The target, Protein C10 from Ditrysia (possibly a single domain): MASLQSVTVDQVRLILTEIIEALESPDYAPKLDEAKEAAGNEMLKMMQIVFPMVVQIEMETIKRHGFINSREGIVQFTQLVREMERADTEVARLHSQVRAHYLPPVSISSTVDTSL

The starting design, a 72-residue minibinder: NEKEEAIEALINELKLFMIAIGISKEEMEKLIEQLKSMENEDIREIKIAVAEILKHVYIESARRALRRLLKQ

The predicted pose of the binder on its target:
């Protein structure tokens, strides 16, 4: 089981990449797209319908990398990502890609707001 | 009962979501406390409050990202 202190930035980058690949896989992407359509870009529905699907993939992925396959494991992994993304732009980029699967596409990204 | 279970599930999902998008523990706890004070409200009103919280935290997350870009 991986501890927060033993996990490297390279491992976090790998885990995030695997999560993204799974979310975008031919086996999963159509299901996720259907859920997004059902949610209709409503934040509450995105949280209740789409977000649990993303969390499920995250849990399955982090289990393969030694994290606990549980809600607590996801919280631990996410806090690690939040800490690392402050200093590592690639972790931040990858994390933003994961978030894009459950955040509304028309109101996301700080770059949209800065382009006024 | 079914209402209390639905509210608890909604709160638990909101907590995980706020953690995922980078909301501080302090801010998250304040927002959750507001929702818990509504336990006697109709579930529809609680869902509206959750939707407003989601809008607020999403906007604040975007504002923080914008401030980081502008400080360079």
């Amino acid at each position: 089981m991986a501890s927060l202190q033993s996990v490297t930035v390279d491992q976090v980058r790998l885990i995030l990449t695997e999560i993204i690949e799974a979310l975008e896989s031919p086996d999963y992407a159509p299901k996720l797209d259907e859920a997004k359509e059902a949610a209709g870009n409503e934040m509450l529905k995105m949280m209740q319908i789409v977000f649990p699907m993303v969390v499920q993939i995250e849990m399955e992925t982090i289990k393969r990398h030694g994290f606990i396959n549980s809600r607590e494991g996801i919280v631990q992994f996410t806090q690690l990502v939040r800490e690392m993304e402050r200093a590592d732009t690639e972790v931040a980029r990858l994390h933003s890609q994961v978030r894009a699967h459950y955040l509304p596409p028309v109101s996301i990204s700080s770059t949209v707001d800065t382009s006024l | 009962n079914e209402k209390e279970e639905a509210i608890e599930a909604l709160i638990n999902e909101l907590k995980l979501f706020m953690i995922a998008i980078g909301i501080s523990k302090e801010e998250m706890e304040k927002l959750i406390e507001q929702l818990k004070s509504m336990e006697n409200e109709d579930i529809r009103e609680i869902k509206i409050a959750v939707a407003e919280i989601l809008k607020h935290v999403y906007i604040e997350s975007a504002r923080r990202a914008l401030r980081r870009l502008l400080k360079q």

The site was mostly helical, with a hydrophobic surface around target M43, L44, M47, F51 and L103, bordered by R71, R82 and R99. The binder met it with helix 1, the following loop and helix 3. All structures and binding effects here were computed predictions, not laboratory measurements. Each variant edited the working design, the best binder so far.

## Variant 1

The edits were K to I at position 15, F to S at 17 and L to V at 54. Binder K15 had no steady contact, F17 lay against target M43, M47, F51, Y102 and L103, and binder L54 against target M43, L44 and M47.

The predicted effect on binding was strongly negative. No reliable pose emerged, plausibly because two central hydrophobic side chains shrank together.

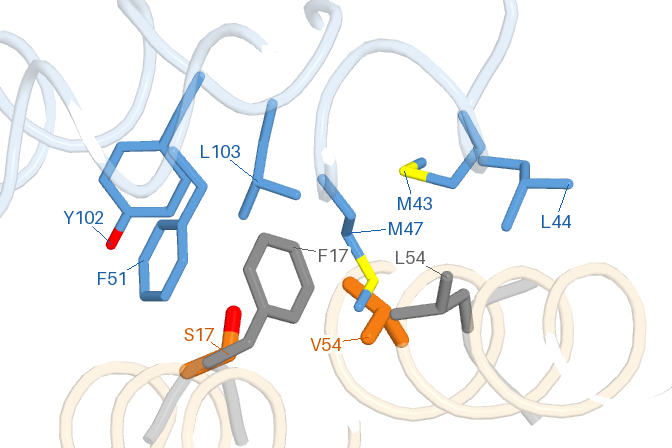
F to S at 17 and L to V at 54 near target M47 and F51, with old side chains gray, new ones orange and target residues blue. Here and below, any dashes link polar atoms that lie close in one sampled model; the text goes by what most predictions agree on, which may be fewer bonds.

## Variant 2

This variant changed I to T at position 23, E to K at 41 and A to I at 62. Only I23 had held the target, through a backbone hydrogen bond to its R82.

The set was a predicted upgrade and was carried forward. Binder T23 kept that bond, K41 stayed free and I62 reached target L116. Added hydrophobic contact may have helped, though no edit was isolated.

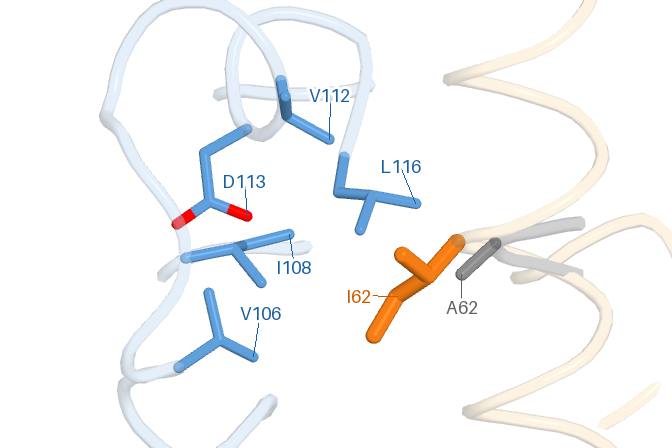
A to I at 62, near target V106 and L116.

## Variant 3

The edits were E to F at position 13, I to G at 21 and K to L at 47. The old residues had touched, respectively, target M47; R99 and L103; and L44.

The pairing with the target was modelled as highly unfavorable. The binder could not be placed confidently, perhaps partly because glycine removed packing and loosened the end of helix 1.

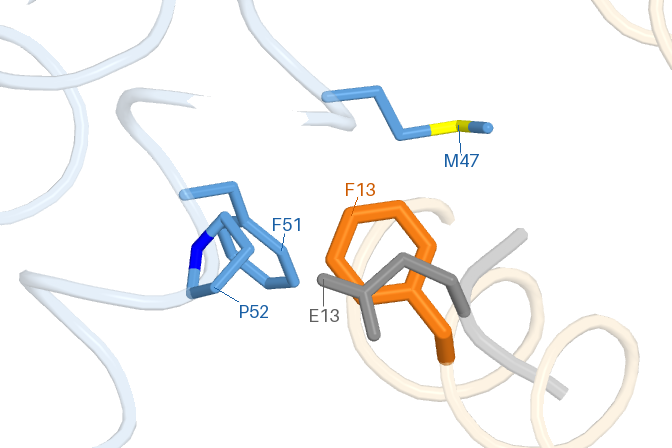
E to F at 13, near target M47 and F51.

## Variant 4

Next came N to W at position 12, T to W at 23 and S to D at 24. Backbone hydrogen bonds had linked binder N12 to target R71 and binder T23 to target R82, which position 24 only grazed.

When these entered the working design, predicted binding held steady, and they were not kept. In a shifted pose, W12 packed against target V55, M59, R71 and I74, while positions 23 and 24 lost contact. Gains and losses may have cancelled.

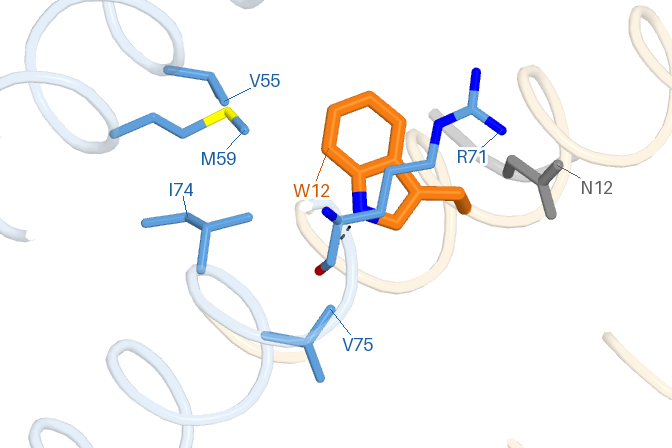
N to W at 12, near target V55, M59 and R71.

## Variant 5

The edits were F to I at position 17, I to L at 19 and K to R at 47. F17 had covered the target's central patch, I19 had touched target V75 and T78, and binder K47 target L44.

Under these edits, the modelled interface became neither stronger nor weaker, so the working design stayed. I17 lost target M43 and L103, while binder L19 added target Q79, possibly compensating.

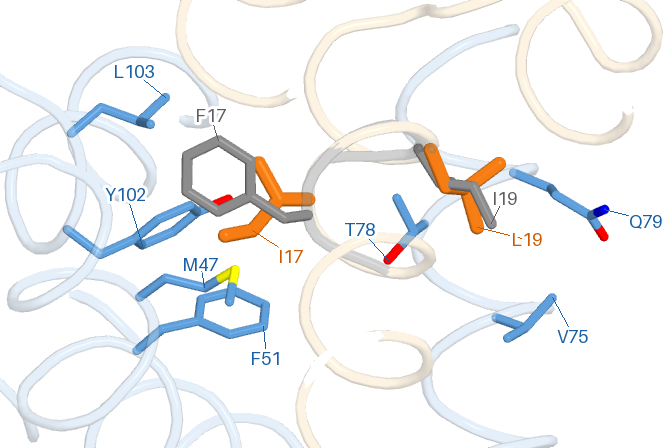
F to I at 17 and I to L at 19, near target F51 and Q79.

## Variant 6

This variant changed L to F at position 16, I to L at 43 and Y to F at 58. L16 had touched target F51, V55 and V75, and position 43 nothing. Binder Y58 had met target M43, L103, P104 and V106, hydrogen bonding to the P104 backbone.

The model suggested higher affinity than before, and the edits were kept. F16 added target R71 and I74, while binder F58 lost the hydrogen bond but retained most packing. Either ring may have contributed.

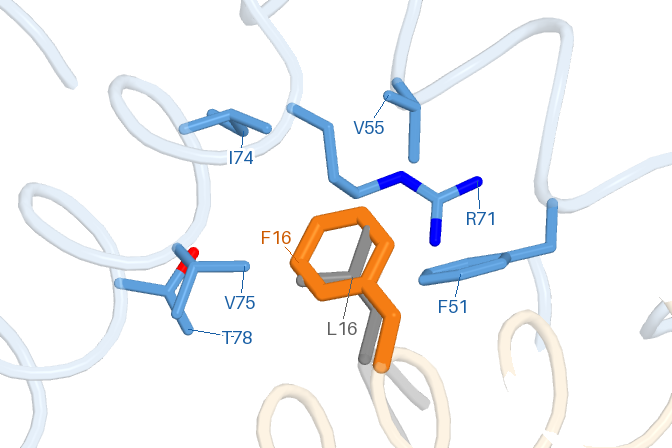
L to F at 16, near target F51, R71 and I74.

## Variant 7

The edits were F to W at position 16, A to T at 20 and I to N at 59. F16 had filled a pocket of target F51, V55, R71, I74 and V75. Binder A20 had touched target F51 and made a backbone hydrogen bond to R99. Position 59 had been free.

The computed effect was strongly negative. W16 lost target V55 and I74, and binder T20 lost the bond, suggesting that the bulkier residues fitted poorly.

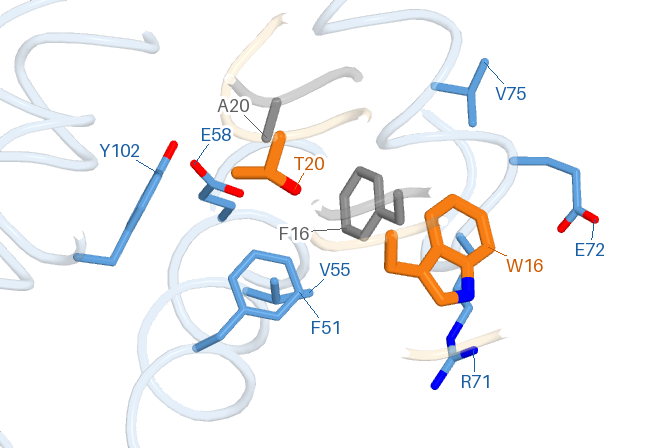
F to W at 16 and A to T at 20, near target F51 and Y102.

## Variant 8

Next came E to Y at position 13, F to Y at 16 and A to R at 20. These positions had contacted, respectively, target M47, the pocket, and target F51 and R99.

This amounted to a large predicted downgrade. Binder Y16 hydrogen bonded to target E58 and binder R20 formed a salt bridge with it, but the loop lost its bonds to target R82. The new polar contacts probably did not repay their burial.

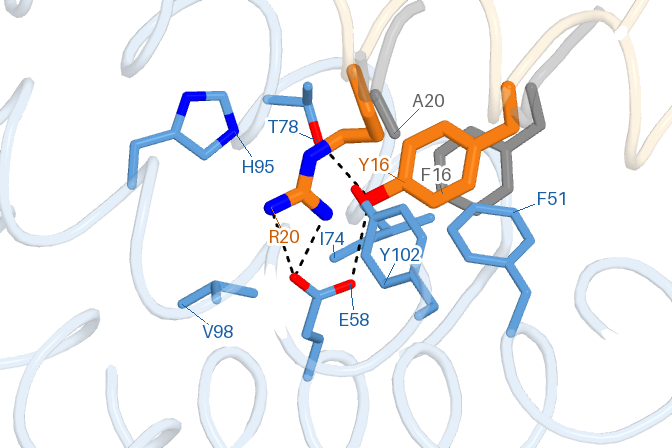
F to Y at 16 and A to R at 20, near target E58, T78 and H95.

## Variant 9

The edits were E to S at position 13, L to Y at 14 and I to N at 62. The first two had rested on target M47, the third on target V106.

The predicted match was much less favorable. With no dependable pose, disturbed packing around target M47 was only a guess at the cause.

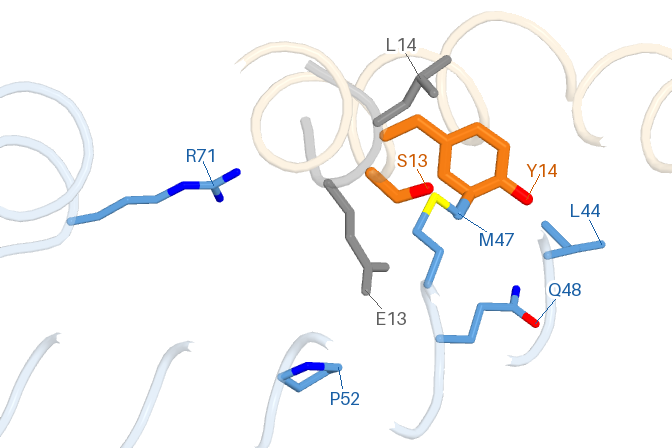
E to S at 13 and L to Y at 14, near target M47 and Q48.

## Variant 10

This variant changed E to D at position 13, A to G at 20 and I to T at 62, shortening side chains that had touched target M47, F51 and V106, respectively.

When these were introduced, predicted binding declined. D13 formed a salt bridge with target R71 and binder G20 a backbone hydrogen bond with target Y102, but the original packing faded, which likely mattered more.

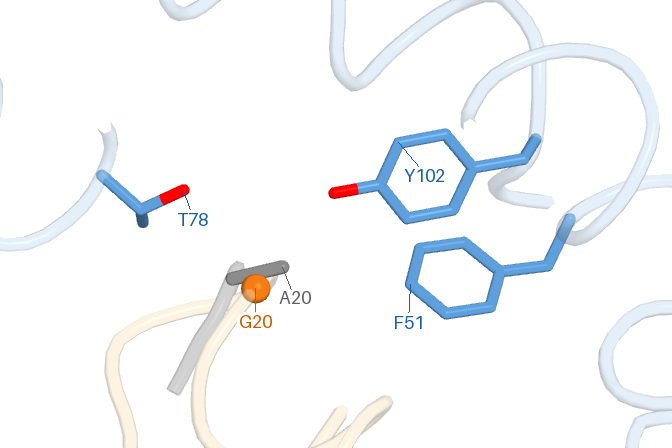
A to G at 20, near target F51 and Y102.

## Variant 11

The edits were N to S at position 1, F to L at 16 and L to H at 31. Only F16, in the pocket, had touched the target.

Under these edits, the modelled interface became stronger, and this became the working design. L16 touched target F51, V55 and I74, while binder I19 and F58 regained target V75 and V106, respectively. Leucine may have let the binder settle, though the distant edits could also have mattered.

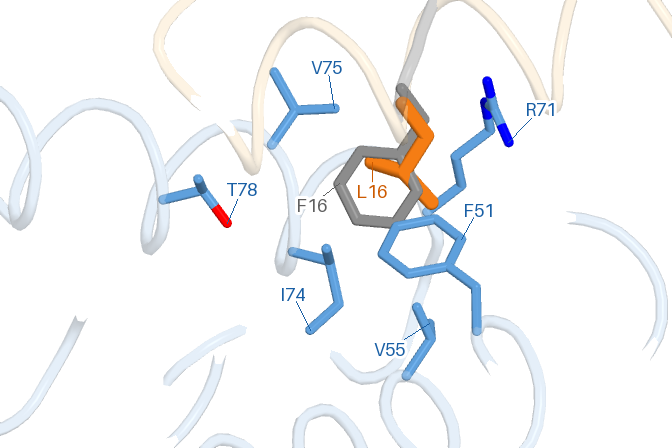
F to L at 16, near target F51, V55 and I74.

## Variant 12

Next came E to F at position 13, L to Y at 16 and T to G at 23. These had contacted, respectively, target M47 and F51, the pocket, and target R82.

The model suggested far lower affinity and found no convincing pose. Crowding near target F51 was possible, but no contacts could confirm it.

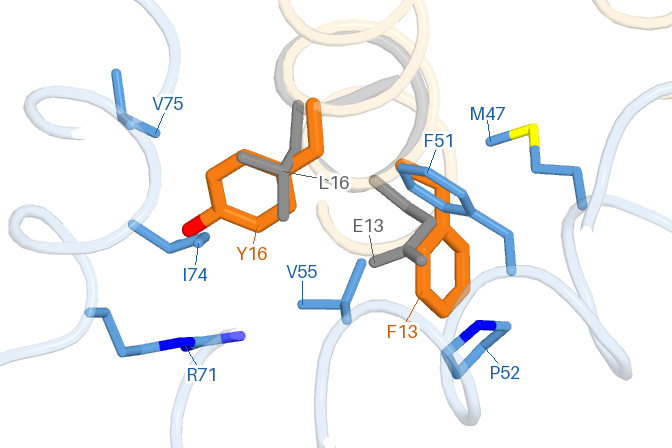
L to Y at 16 and E to F at 13, near target F51 and V55.

## Variant 13

The edits were N to S at position 12, E to S at 13 and L to F at 54. Their target partners had been, respectively, R71; M47 and F51; and M43, L44 and M47.

The predicted effect was negative. The pose moved, S13 made only glancing contact and F54 kept only target M47, suggesting that a rigid ring fitted less well than leucine.

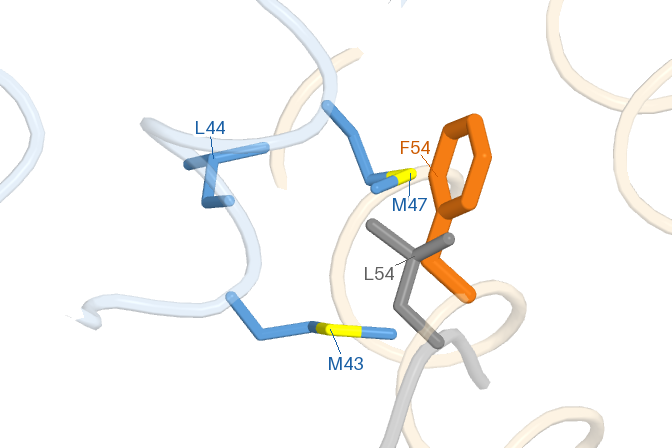
L to F at 54, near target M43, L44 and M47.

## Variant 14

This variant changed L to A at position 16, L to E at 54 and L to M at 66. The first leucine had occupied the pocket, the second had covered target M43, L44 and M47, and the third had been free.

This was a predicted downgrade. The binder shifted, A16 only brushed the target and E54 kept only target M47. Lost hydrophobic packing was the likely cost.

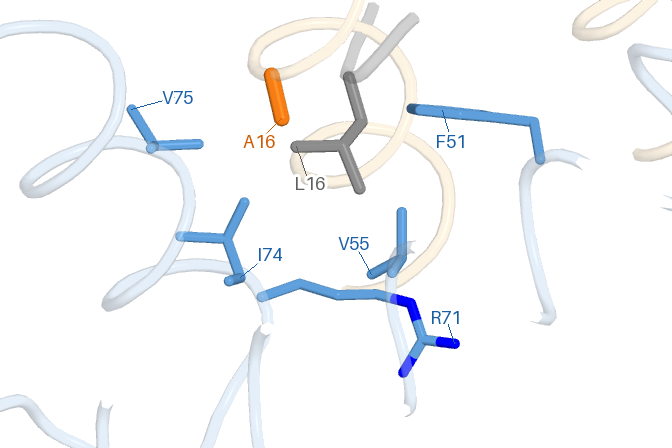
L to A at 16, near target F51 and I74.

## Variant 15

The edits were L to H at position 16, F to I at 17 and T to K at 23. These had engaged the pocket, the central patch and target R82, respectively.

The combination was modelled as highly unfavorable. H16 kept leucine's partners, I17 held only target M47 and F51, and binder K23 lost contact. Since variant 5 had tolerated I17, its companions here, perhaps the polar histidine especially, probably contributed.

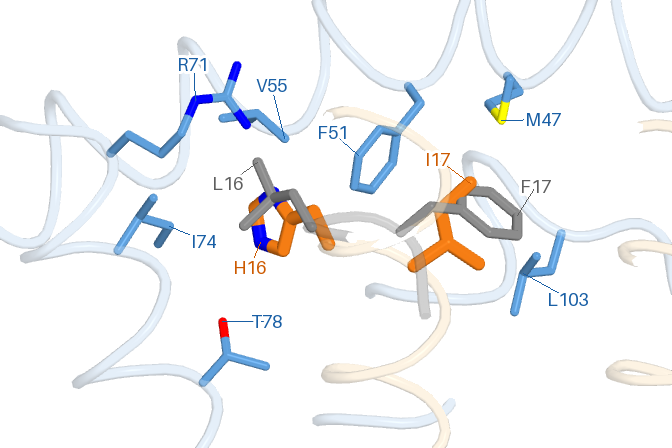
L to H at 16 and F to I at 17, near target M47, F51 and I74.

## Variant 16

Next came E to I at position 13, F to A at 17 and A to E at 20. All three had touched target F51, with binder F17 spanning the central patch.

When these were introduced, predicted binding declined sharply. The pose shifted and A17 kept only target F51. Binder E20 formed a salt bridge with target R99 but approached target E58. Lost packing and charge repulsion may both have hurt.

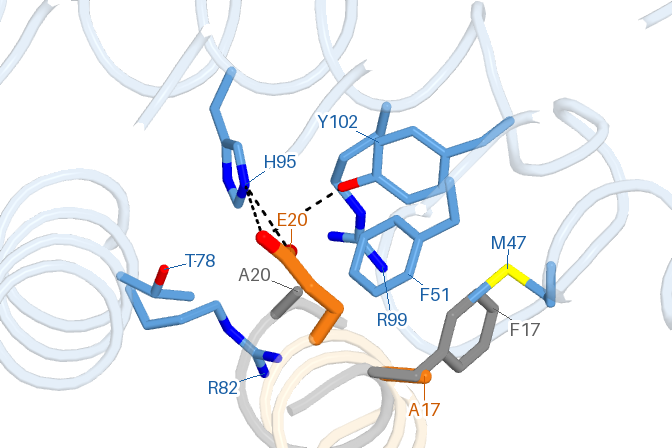
A to E at 20 and F to A at 17, near target F51 and R99.

## Variant 17

The edits were T to I at position 23, F to Y at 58 and I to A at 62, all starting residues restored. The target partners had been, respectively, R82; M43, L103, P104 and V106; and V106.

Under these edits, the modelled interface became weaker. Every partner remained and Y58 regained its hydrogen bond to target P104, so the contacts did not explain the decline.

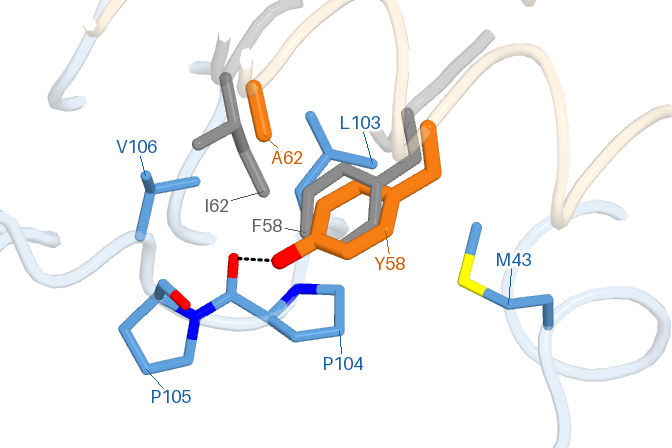
F to Y at 58 and I to A at 62, near target P104 and V106.

## The resulting design

Variant 11 was the best overall: SEKEEAIEALINELKLFMIAIGTSKEEMEKHIEQLKSMENKDLREIKIAVAEILKHVFIESIRRALRRLLKQ

It carried binder S1, T23, H31, K41, L43, F58 and I62, and was predicted to bind far better than the start.

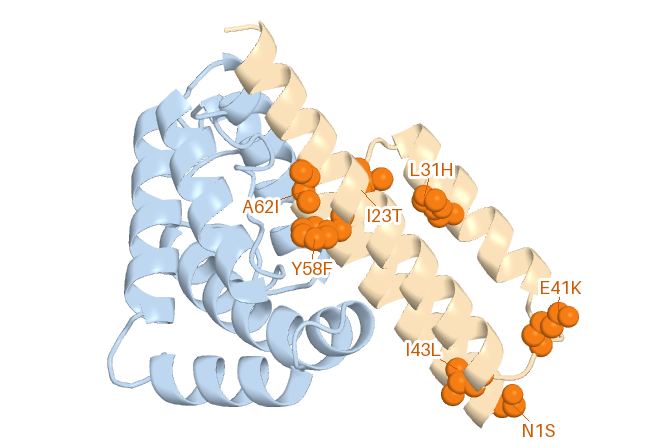
The final complex, with the target pale blue, the binder pale orange and side chains that differ from the start as orange spheres.

## What the predictions favored

The predictions favored a hydrophobic binder face: leucine or phenylalanine at position 16 in the pocket beside target F51, phenylalanine at 17 across the central patch (isoleucine was tolerated once), and leucine at 54 over target M43, L44 and M47. Small alanine suited position 20, and an aliphatic residue at 19 covered target V75 and T78. Binder F58 and I62 extended the face to target V106, while backbone hydrogen bonds engaged target R71, R82 and R99.

Because edits came in groups, these preferences were inferences. Every variant replacing binder E13, A20 or L54 fared worse, as did those with tryptophan, tyrosine, histidine or alanine at 16, or a small residue at 17. The predictions did not favor trading close hydrophobic packing for new salt bridges or hydrogen bonds.